# Side-chain replacements in a minibinder for the ATP synthase epsilon chain

Our target was the epsilon chain of ATP synthase from *Mycoplasmopsis synoviae*. The site was a surface of strands and adjoining loops, with nonpolar side chains lying among polar and acidic ones.

The target sequence: MAKLKLTITTPSAIFYDDLVDIVTLRVNLGYKGFLPNASEFFSNIEPGTLTINYENSSDMIKCHIGSGLIYSNKESVNIITDDIVKIEDINLDALNKQKEMLENRLKENLRESLLKQVEEKLENINSRIKAYNEFKK

The starting minibinder, 64 residues long: MIAEKLKELGLKPSNVKYLARKYLSTNDEIVKEEFKQMMKIILKAIGLDPEKLDEYIEEFLKED

Backbone model:
């Protein structure tokens, strides 16, 4: 049975490095499942849920991933990101506090570049909260 | 120039610049090797010699 070598690397460490059946994550046009023997693929990663293996399998792992880069070929998937966490490790209370702080920052008169940074951070926080809530169900 | 070639592949130049900066700055040799291999794949995909990686990274980071 064919397996896919999945490597997920952050600037500080190798987050994941093992053989998997499938990895599914959000790219430009939506969620895409990467299987063994698929054609070469290269893309930006869009914030969302990253799922290792099949839904409801005993070896399923669900993560939230922010932005990053993905390269895949027949044998491997290589992901580089600075923003990945297992959904079960997400601290919802901390996220809600961060969200409130950023929302309060939006009430200030911010420069355009800082406003964009705050809005991007809020988008990512909302994506993490959504992933957490969907996993809990 | 490099930025334009990246856009033709559908990649965000800012994401690739971030990767290049982290490749140069990381002290973890295993992480650095993974970033290096991704950079080489990108260079090959845009028609540049992956063995000239350090040259192209230097050039790319000077682009605005």
């Amino acid at each position: 049975m064919a397996k896919l070598k999945l490597t997920i690397t952050t600037p500080s460490a190798i987050f994941y490095d093992d053989l998997v059946d499938i990895v599914t994550l959000r790219v430009n046009l939506g969620y895409k499942g990467f299987l063994p023997n698929a054609s070469e693929f290269f893309s930006n990663i869009e914030p969302g849920t990253l799922t290792i293996n099949y839904e409801n399998s005993s070896d399923m792992i669900k993560c939230h991933i922010g932005s990053g880069l993905i390269y895949s070929n027949k044998e491997s998937v290589n992901i580089i990101t600075d923003d990945i966490v297992k959904i079960e490790d997400i601290n919802l209370d901390a996220l809600n506090k961060q969200k409130e702080m950023l929302e309060n920052r939006l009430k200030e008169n911010l420069r355009e570049s800082l406003l964009k940074q705050v809005e991007e951070k809020l988008e990512n926080i909302n994506s993490r909260i959504k992933a957490y809530n969907e996993f809990k169900k | 120039m490099i930025a334009e070639k990246l856009k033709e592949l559908g990649l965000k130049p800012s994401n690739v610049k971030y990767l290049a900066r982290k490749y140069l700055s990381t002290n973890d040799e295993i992480v650095k090797e993974e970033f290096k291999q991704m950079m080489k794949i990108i260079l090959k995909a845009i028609g540049l010699d992956p063995e000239k990686l350090d040259e192209y990274i230097e050039e790319f980071l000077k682009e605005d």

At the outset, a binder loop lay against target Phe42, Ser43, Asn44 and Glu46. The binder's second helix met target Pro11, Leu69, Ile80 and Asp82, while its third ran from target Thr9 and Ile14 across to Phe42 and Tyr71.

Each step made replacements in the best design so far, which I will call the incumbent. All the structures and binding effects I describe were computed, and none was measured.

## Step 1: Leu11Pro/Ile41Asn

We begin with Leu11Pro/Ile41Asn, which was predicted to impair binding. In the binder's loop, Leu11 had rested against target Phe42 and Ser43, and proline found no lasting partner. In the third helix, Asn41 kept isoleucine's contact with target Tyr71 but lost Phe42. Poorer coverage of that ring may have been the cost, although binder Leu9 now reached it.

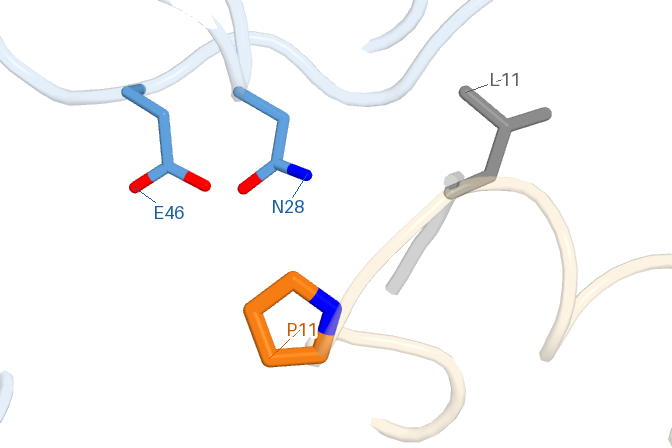
Leu11Pro near target Asn28 and Glu46, with the old binder laid onto the new pose, the old side chain gray, the new one orange and target residues blue. In every panel, a dashed line is a polar contact in that particular model; some don't hold up in repeat predictions, and the text doesn't count them.

## Step 2: Ile41Asn

Ile41Asn alone was predicted to improve binding and was carried forward. Asparagine touched target Phe42 and Tyr71 just as isoleucine had, so the contacts did not explain the gain. The comparison did, however, point to the proline as the liability in the previous pair.

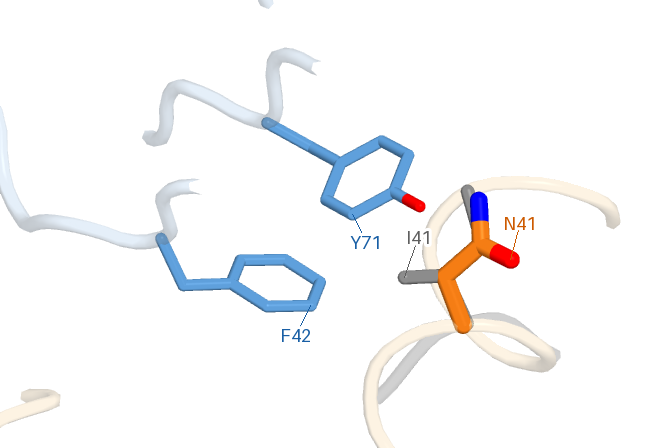
Ile41Asn beside target Phe42 and Tyr71.

## Step 3: Ile30Val/Phe35Leu

Ile30Val/Phe35Leu, both in the third helix, was computed to be strongly unfavorable. In the incumbent, Ile30 met target Ile14, and Phe35 lay across target Thr9, Thr10, Pro11 and Ile80. The variant could not be placed reliably on the target. Shrinking both side chains may have left this patch underfilled, but their effects could not be separated.

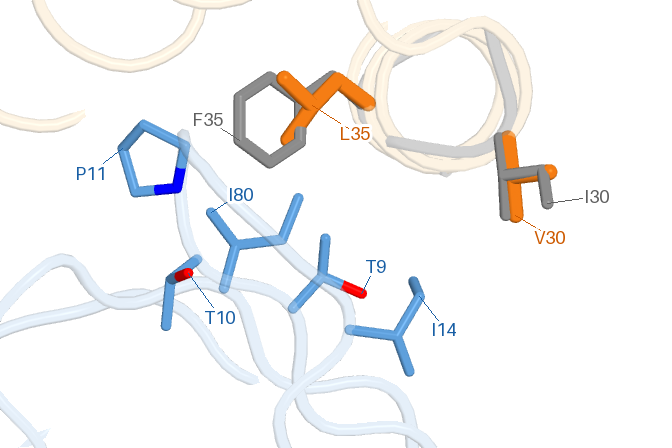
Ile30Val/Phe35Leu laid onto the incumbent's pose, with target Thr9, Thr10, Pro11, Ile14 and Ile80.

## Step 4: Glu34Arg

Glu34Arg, a charge reversal in the third helix, was predicted to impair binding. Glutamate had touched only target Thr9. Arginine hydrogen-bonded to that residue, reached target Thr7 and Ile14, and formed a salt bridge with target Asp17. Elsewhere, though, binder Leu19 left target Leu69, and binder Ala45 left target Phe42. Those nonpolar losses may have outweighed the gains, since exposed charged groups give up favorable interactions with water in order to pair.

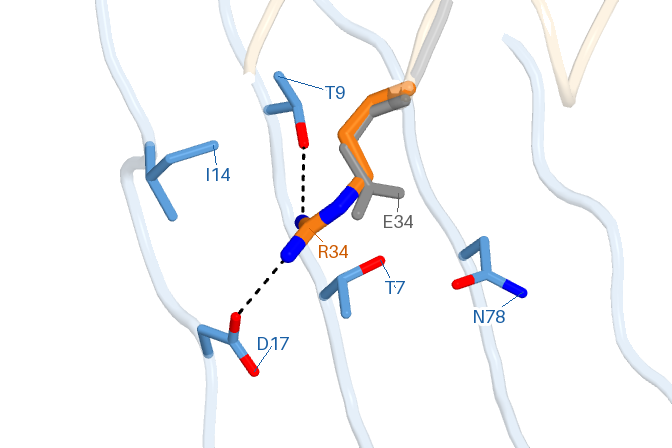
Glu34Arg among target Thr7, Thr9, Ile14, Asp17 and Asn78.

## Step 5: Glu34Leu/Phe35His

The neighboring replacements Glu34Leu/Phe35His were predicted to be very damaging. Binder Leu34 extended from target Thr9 to Thr7 and Ile14, but His35 kept only target Ile80 among phenylalanine's partners. Binder Tyr18 also lost its hydrogen bond to target Asp82. The smaller, more polar histidine ring was a plausible cause, though it was not tested alone.

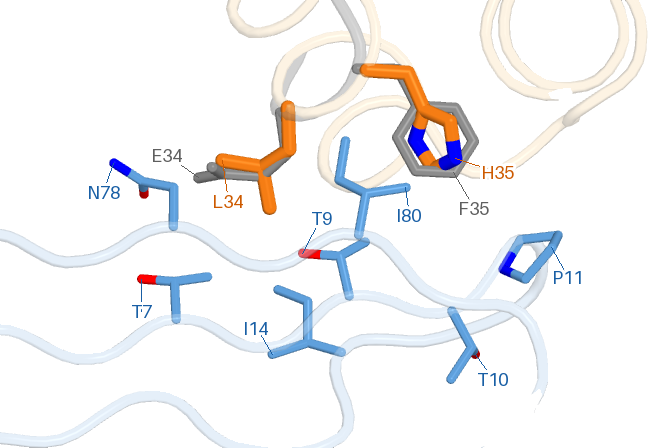
Glu34Leu/Phe35His with target Thr7, Thr9, Thr10, Pro11, Ile14, Asn78 and Ile80.

## Step 6: Phe35Met

Phe35Met was predicted to impair binding severely, and no dependable bound arrangement emerged. Here we had the position in isolation. Methionine is nonpolar but flexible, and it lacks the flat face that had covered target Thr9 through Pro11 and Ile80. I would infer that this patch required a particular shape as well as hydrophobicity.

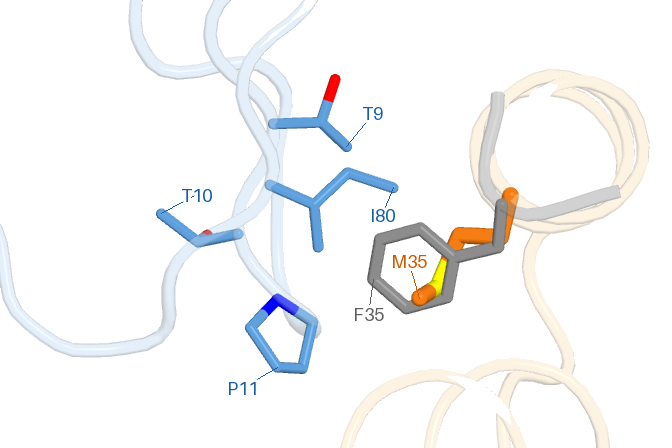
Phe35Met superimposed on the incumbent's pose, near target Thr9, Thr10, Pro11 and Ile80.

## Step 7: Asn15Asp/Glu34Gln

Asn15Asp/Glu34Gln was predicted to be tolerated, with essentially no change, so the incumbent stayed. In the binder's second helix, Asp15 preserved the hydrogen bond to target Asn44, while contact with target Leu69 passed to binder Val16. Binder Gln34 still touched target Thr9. Both replacements altered charge while conserving shape, which may be why gains and losses elsewhere evened out.

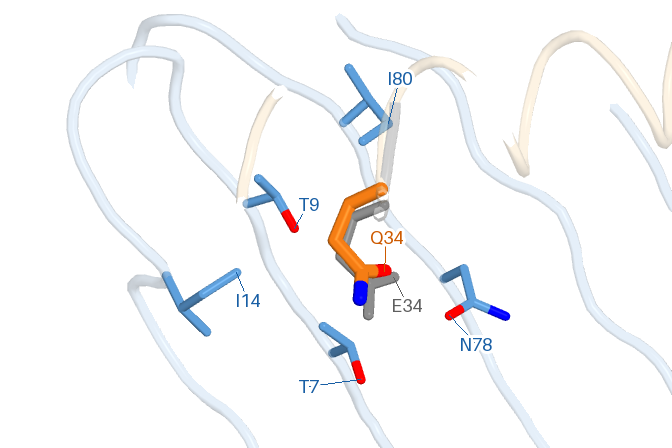
Glu34Gln with target Thr7, Thr9, Ile14, Asn78 and Ile80.

## Step 8: Val31Trp

For Val31Trp, the computed effect was strongly unfavorable. This third-helix valine had nestled against target Thr9, Pro11 and Ala13. With tryptophan, the binder's placement was too uncertain for us to read new contacts. The bulky double ring probably did not fit so close to the target's strand and loop.

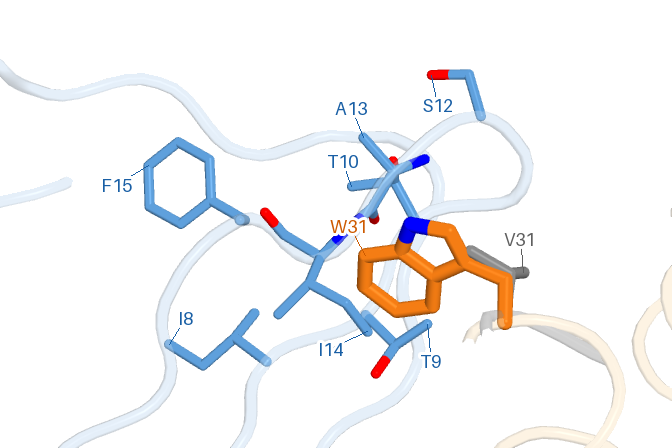
Val31Trp laid onto the incumbent's pose, with target residues including Thr9, Ser12, Ala13 and Ile14.

## Step 9: Leu11His

Back in the loop, Leu11His was predicted to be highly damaging. Histidine retained leucine's partners, target Phe42 and Ser43, but binder Asn41 lost target Phe42, and binder Glu34 and Phe35 lost target Thr9 and Thr10, respectively. As with proline, the result suggested that this spot preferred leucine's nonpolar bulk, even when a polar ring could reach the same neighbors.

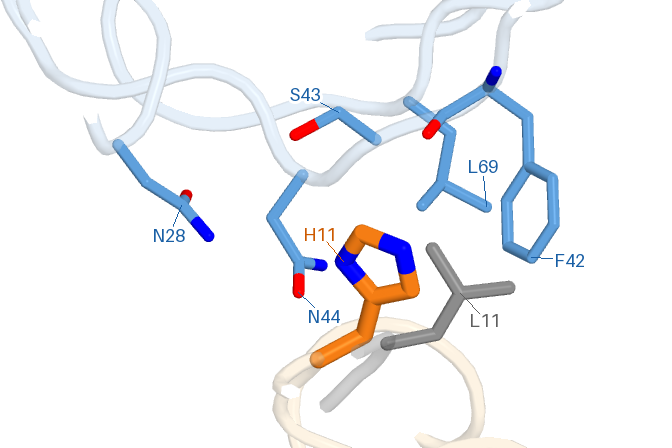
Leu11His among target Asn28, Phe42, Ser43, Asn44 and Leu69.

## Step 10: Phe35Ile

Phe35Ile was computed to be unfavorable by a wide margin. Isoleucine held on to target Ile80 but no longer reached Thr9, Thr10 or Pro11, and binder Leu19 lost target Leu69. A short branched chain apparently could not span the patch, reinforcing the case for phenylalanine's broad ring.

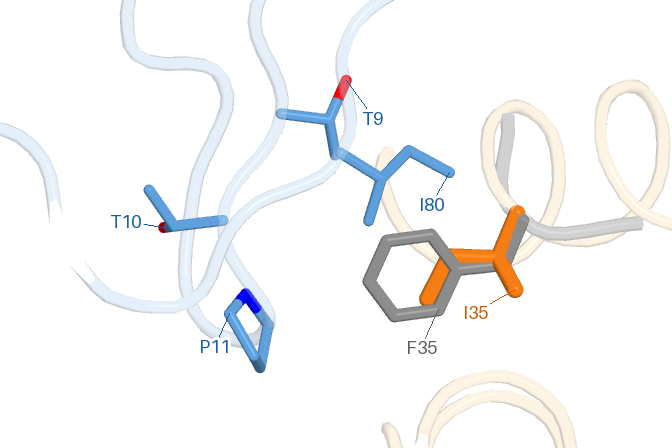
Phe35Ile facing target Thr9, Thr10, Pro11 and Ile80.

## Step 11: Lys12Leu/Ala45Val

Lys12Leu/Ala45Val was predicted to impair binding greatly. In the binder's loop, Leu12 kept the backbone hydrogen bond to target Asn44 but could not reproduce lysine's salt bridge with target Glu46. In the third helix, Val45 lost alanine's contact with target Phe42 despite being larger. Either loss could have mattered, as could the retreat of binder Phe35 from target Thr9 and Thr10.

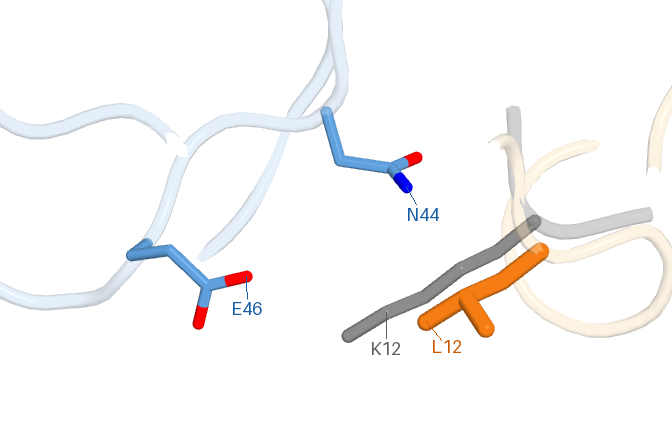
Lys12Leu beside target Asn44 and Glu46.

## Step 12: Gly10Ser/Lys12Gln

The loop pair Gly10Ser/Lys12Gln was predicted to be severely damaging. Both positions maintained their backbone hydrogen bonds to target Asn44, and the only contact lost was the salt bridge to target Glu46. That suggested a role for the positive charge. But glycine allows backbone angles that serine adopts less easily, so strain in the loop remained another possibility.

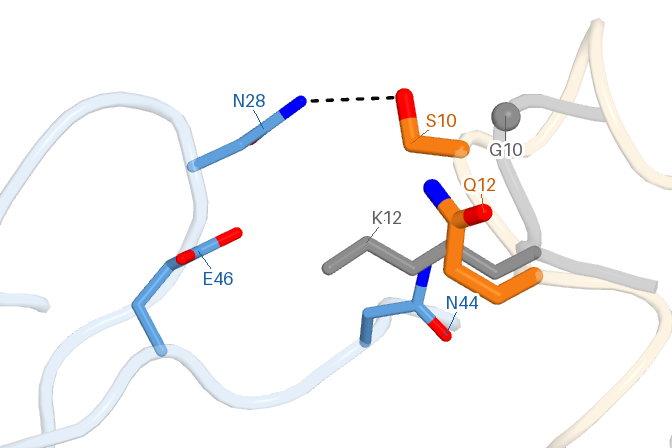
Gly10Ser/Lys12Gln near target Asn28, Asn44 and Glu46.

## Step 13: Glu34Lys/Leu53Val

Glu34Lys/Leu53Val was predicted to be advantageous, and both replacements joined Ile41Asn in the incumbent. Lysine kept target Thr9 and added Thr7 and Ile14, surfaces suited to its long hydrocarbon stem. Position 53, in the binder's fourth helix, stayed off the interface. Binder Asn15 gained a hydrogen bond to the backbone of target Gly68, and binder Leu9 and Val16 met target Phe42 and Leu69, respectively, while some other contacts lapsed.

We should resist crediting lysine alone. Arginine had reached those same target residues with an unfavorable result, and the valine might have adjusted how the binder's helices sat together.

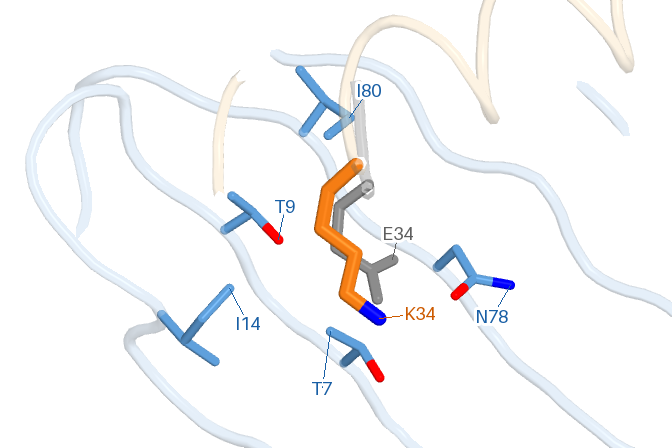
Glu34Lys with target Thr7, Thr9, Ile14, Asn78 and Ile80.

## Step 14: Asn15Leu/Tyr18Trp

In the second helix, Asn15Leu/Tyr18Trp was computed to be roughly neutral and was not adopted. Binder Leu15 traded hydrogen bonds with target Asn44 and Gly68 for packing against those residues and Leu69. Binder Trp18 gave up the hydrogen bond to target Asp82 but spread over target Pro11, Ile80, Thr81 and Asp82. Broader packing may have compensated for the missing bonds.

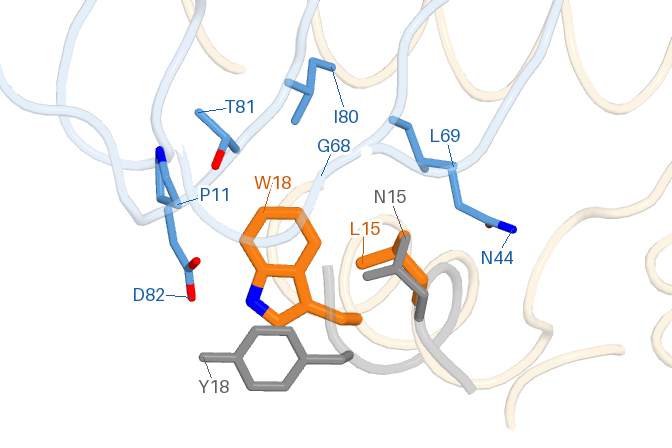
Asn15Leu/Tyr18Trp with target Pro11, Asn44, Gly68, Leu69, Ile80, Thr81 and Asp82.

## Step 15: Lys12Arg/Leu19Pro

Lys12Arg/Leu19Pro was computed to be very unfavorable, leaving no trustworthy model of the complex. Arginine conserved the charge that had paired with target Glu46. Proline, however, removed a leucine lying against target Gly68, Leu69 and Thr81, and it cannot donate a helical backbone hydrogen bond. I would suspect disruption of the second helix, although neither replacement was isolated.

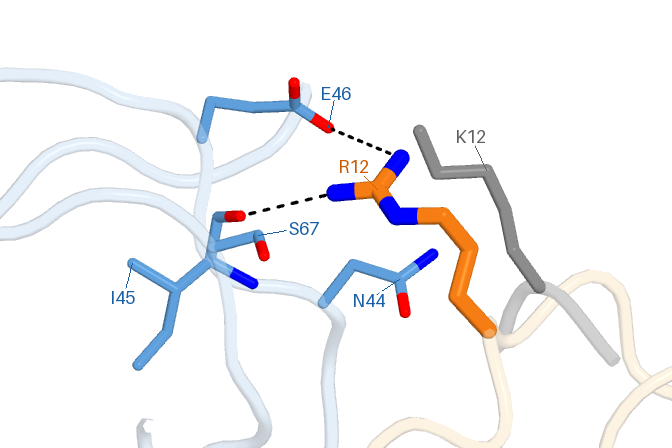
Lys12Arg laid onto the incumbent's pose, near target Asn44, Ile45, Glu46 and Ser67.

## Step 16: Leu11Thr/Tyr23Arg

Leu11Thr/Tyr23Arg was predicted to impair binding sharply. In the binder's second helix, Tyr23 had hydrogen-bonded to the backbone of target Thr9, Thr10 and Thr81 while resting against target Thr9 through Pro11 and Ile80. Arginine sustained none of this. In the loop, binder Thr11 kept target Phe42 but lost Ser43. Losing tyrosine's ring and hydroxyl looked costly, but position 11 had already proved sensitive, so both may have contributed.

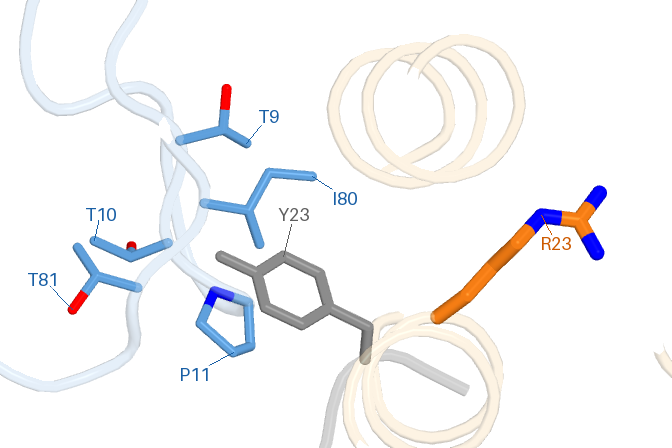
Tyr23Arg with target Thr9, Thr10, Pro11, Ile80 and Thr81.

## Step 17: Tyr18Trp

Tyr18Trp by itself was predicted to be tolerated, with no clear gain, and the incumbent remained. Tryptophan again exchanged the hydrogen bond to target Asp82 for wider contact, adding target Pro11, Ile80 and Thr81. Binder Asn15 also lost its bond to target Gly68. The position apparently had room for either aromatic side chain.

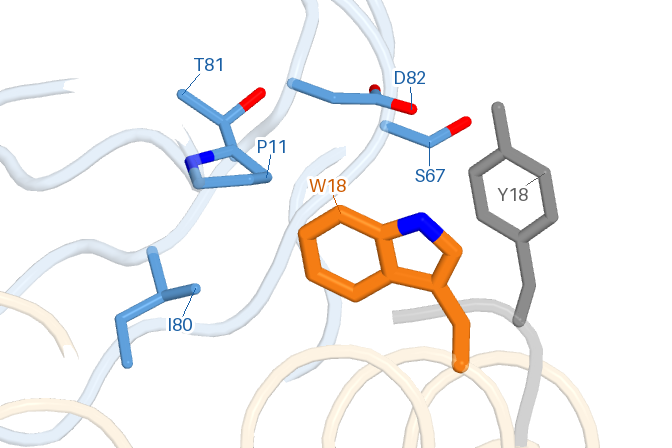
Tyr18Trp among target Pro11, Ser67, Ile80, Thr81 and Asp82.

## The resulting design

The best design overall carried Glu34Lys/Ile41Asn/Leu53Val, a combination predicted to improve binding greatly over the start.

Its sequence: MIAEKLKELGLKPSNVKYLARKYLSTNDEIVKEKFKQMMKNILKAIGLDPEKVDEYIEEFLKED

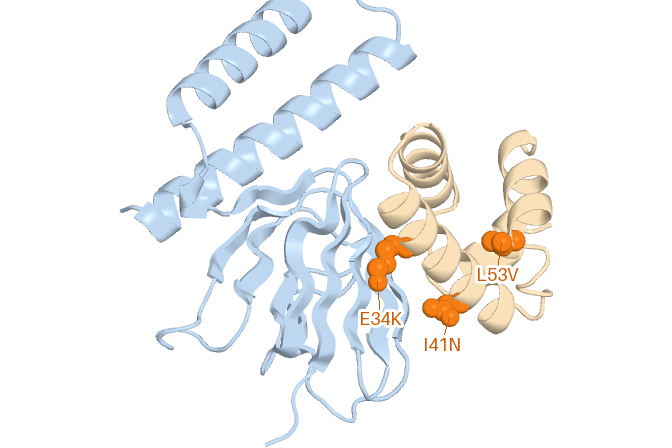
The whole final complex, with the target pale blue, the binder pale orange and the Glu34Lys/Ile41Asn/Leu53Val side chains as orange spheres.

## What this target wanted from a binder

Around target Thr9, Pro11 and Ile80, the predictions favored a close fit from binder Phe35, a compact Val31 and probably Tyr23, with its hydrogen bonds to the target backbone. Phe35 touched only target Ile80 in the final model, so its value may also have included supporting the binder's fold.

Around target Phe42 and Tyr71, they favored a nonpolar Leu11 and a polar Asn41 on the binder, alongside its untested Met38 and Ile42. The binder's loop backbone bonded to target Asn44, and a positive Lys12 opposite target Glu46 appeared worth keeping. Binder Lys34 and Val53 were favored as a pair, while positions 15 and 18 allowed some variety.

The predictions argued against smaller or more flexible side chains at binder position 35, great bulk at 31, and histidine or proline at 11. More tentatively, they discouraged a neutral residue at 12, proline at 19 and arginine at 23. They also disfavored arginine at 34 despite its new salt bridge, so an added contact had to be weighed against what the rest of the interface gave up.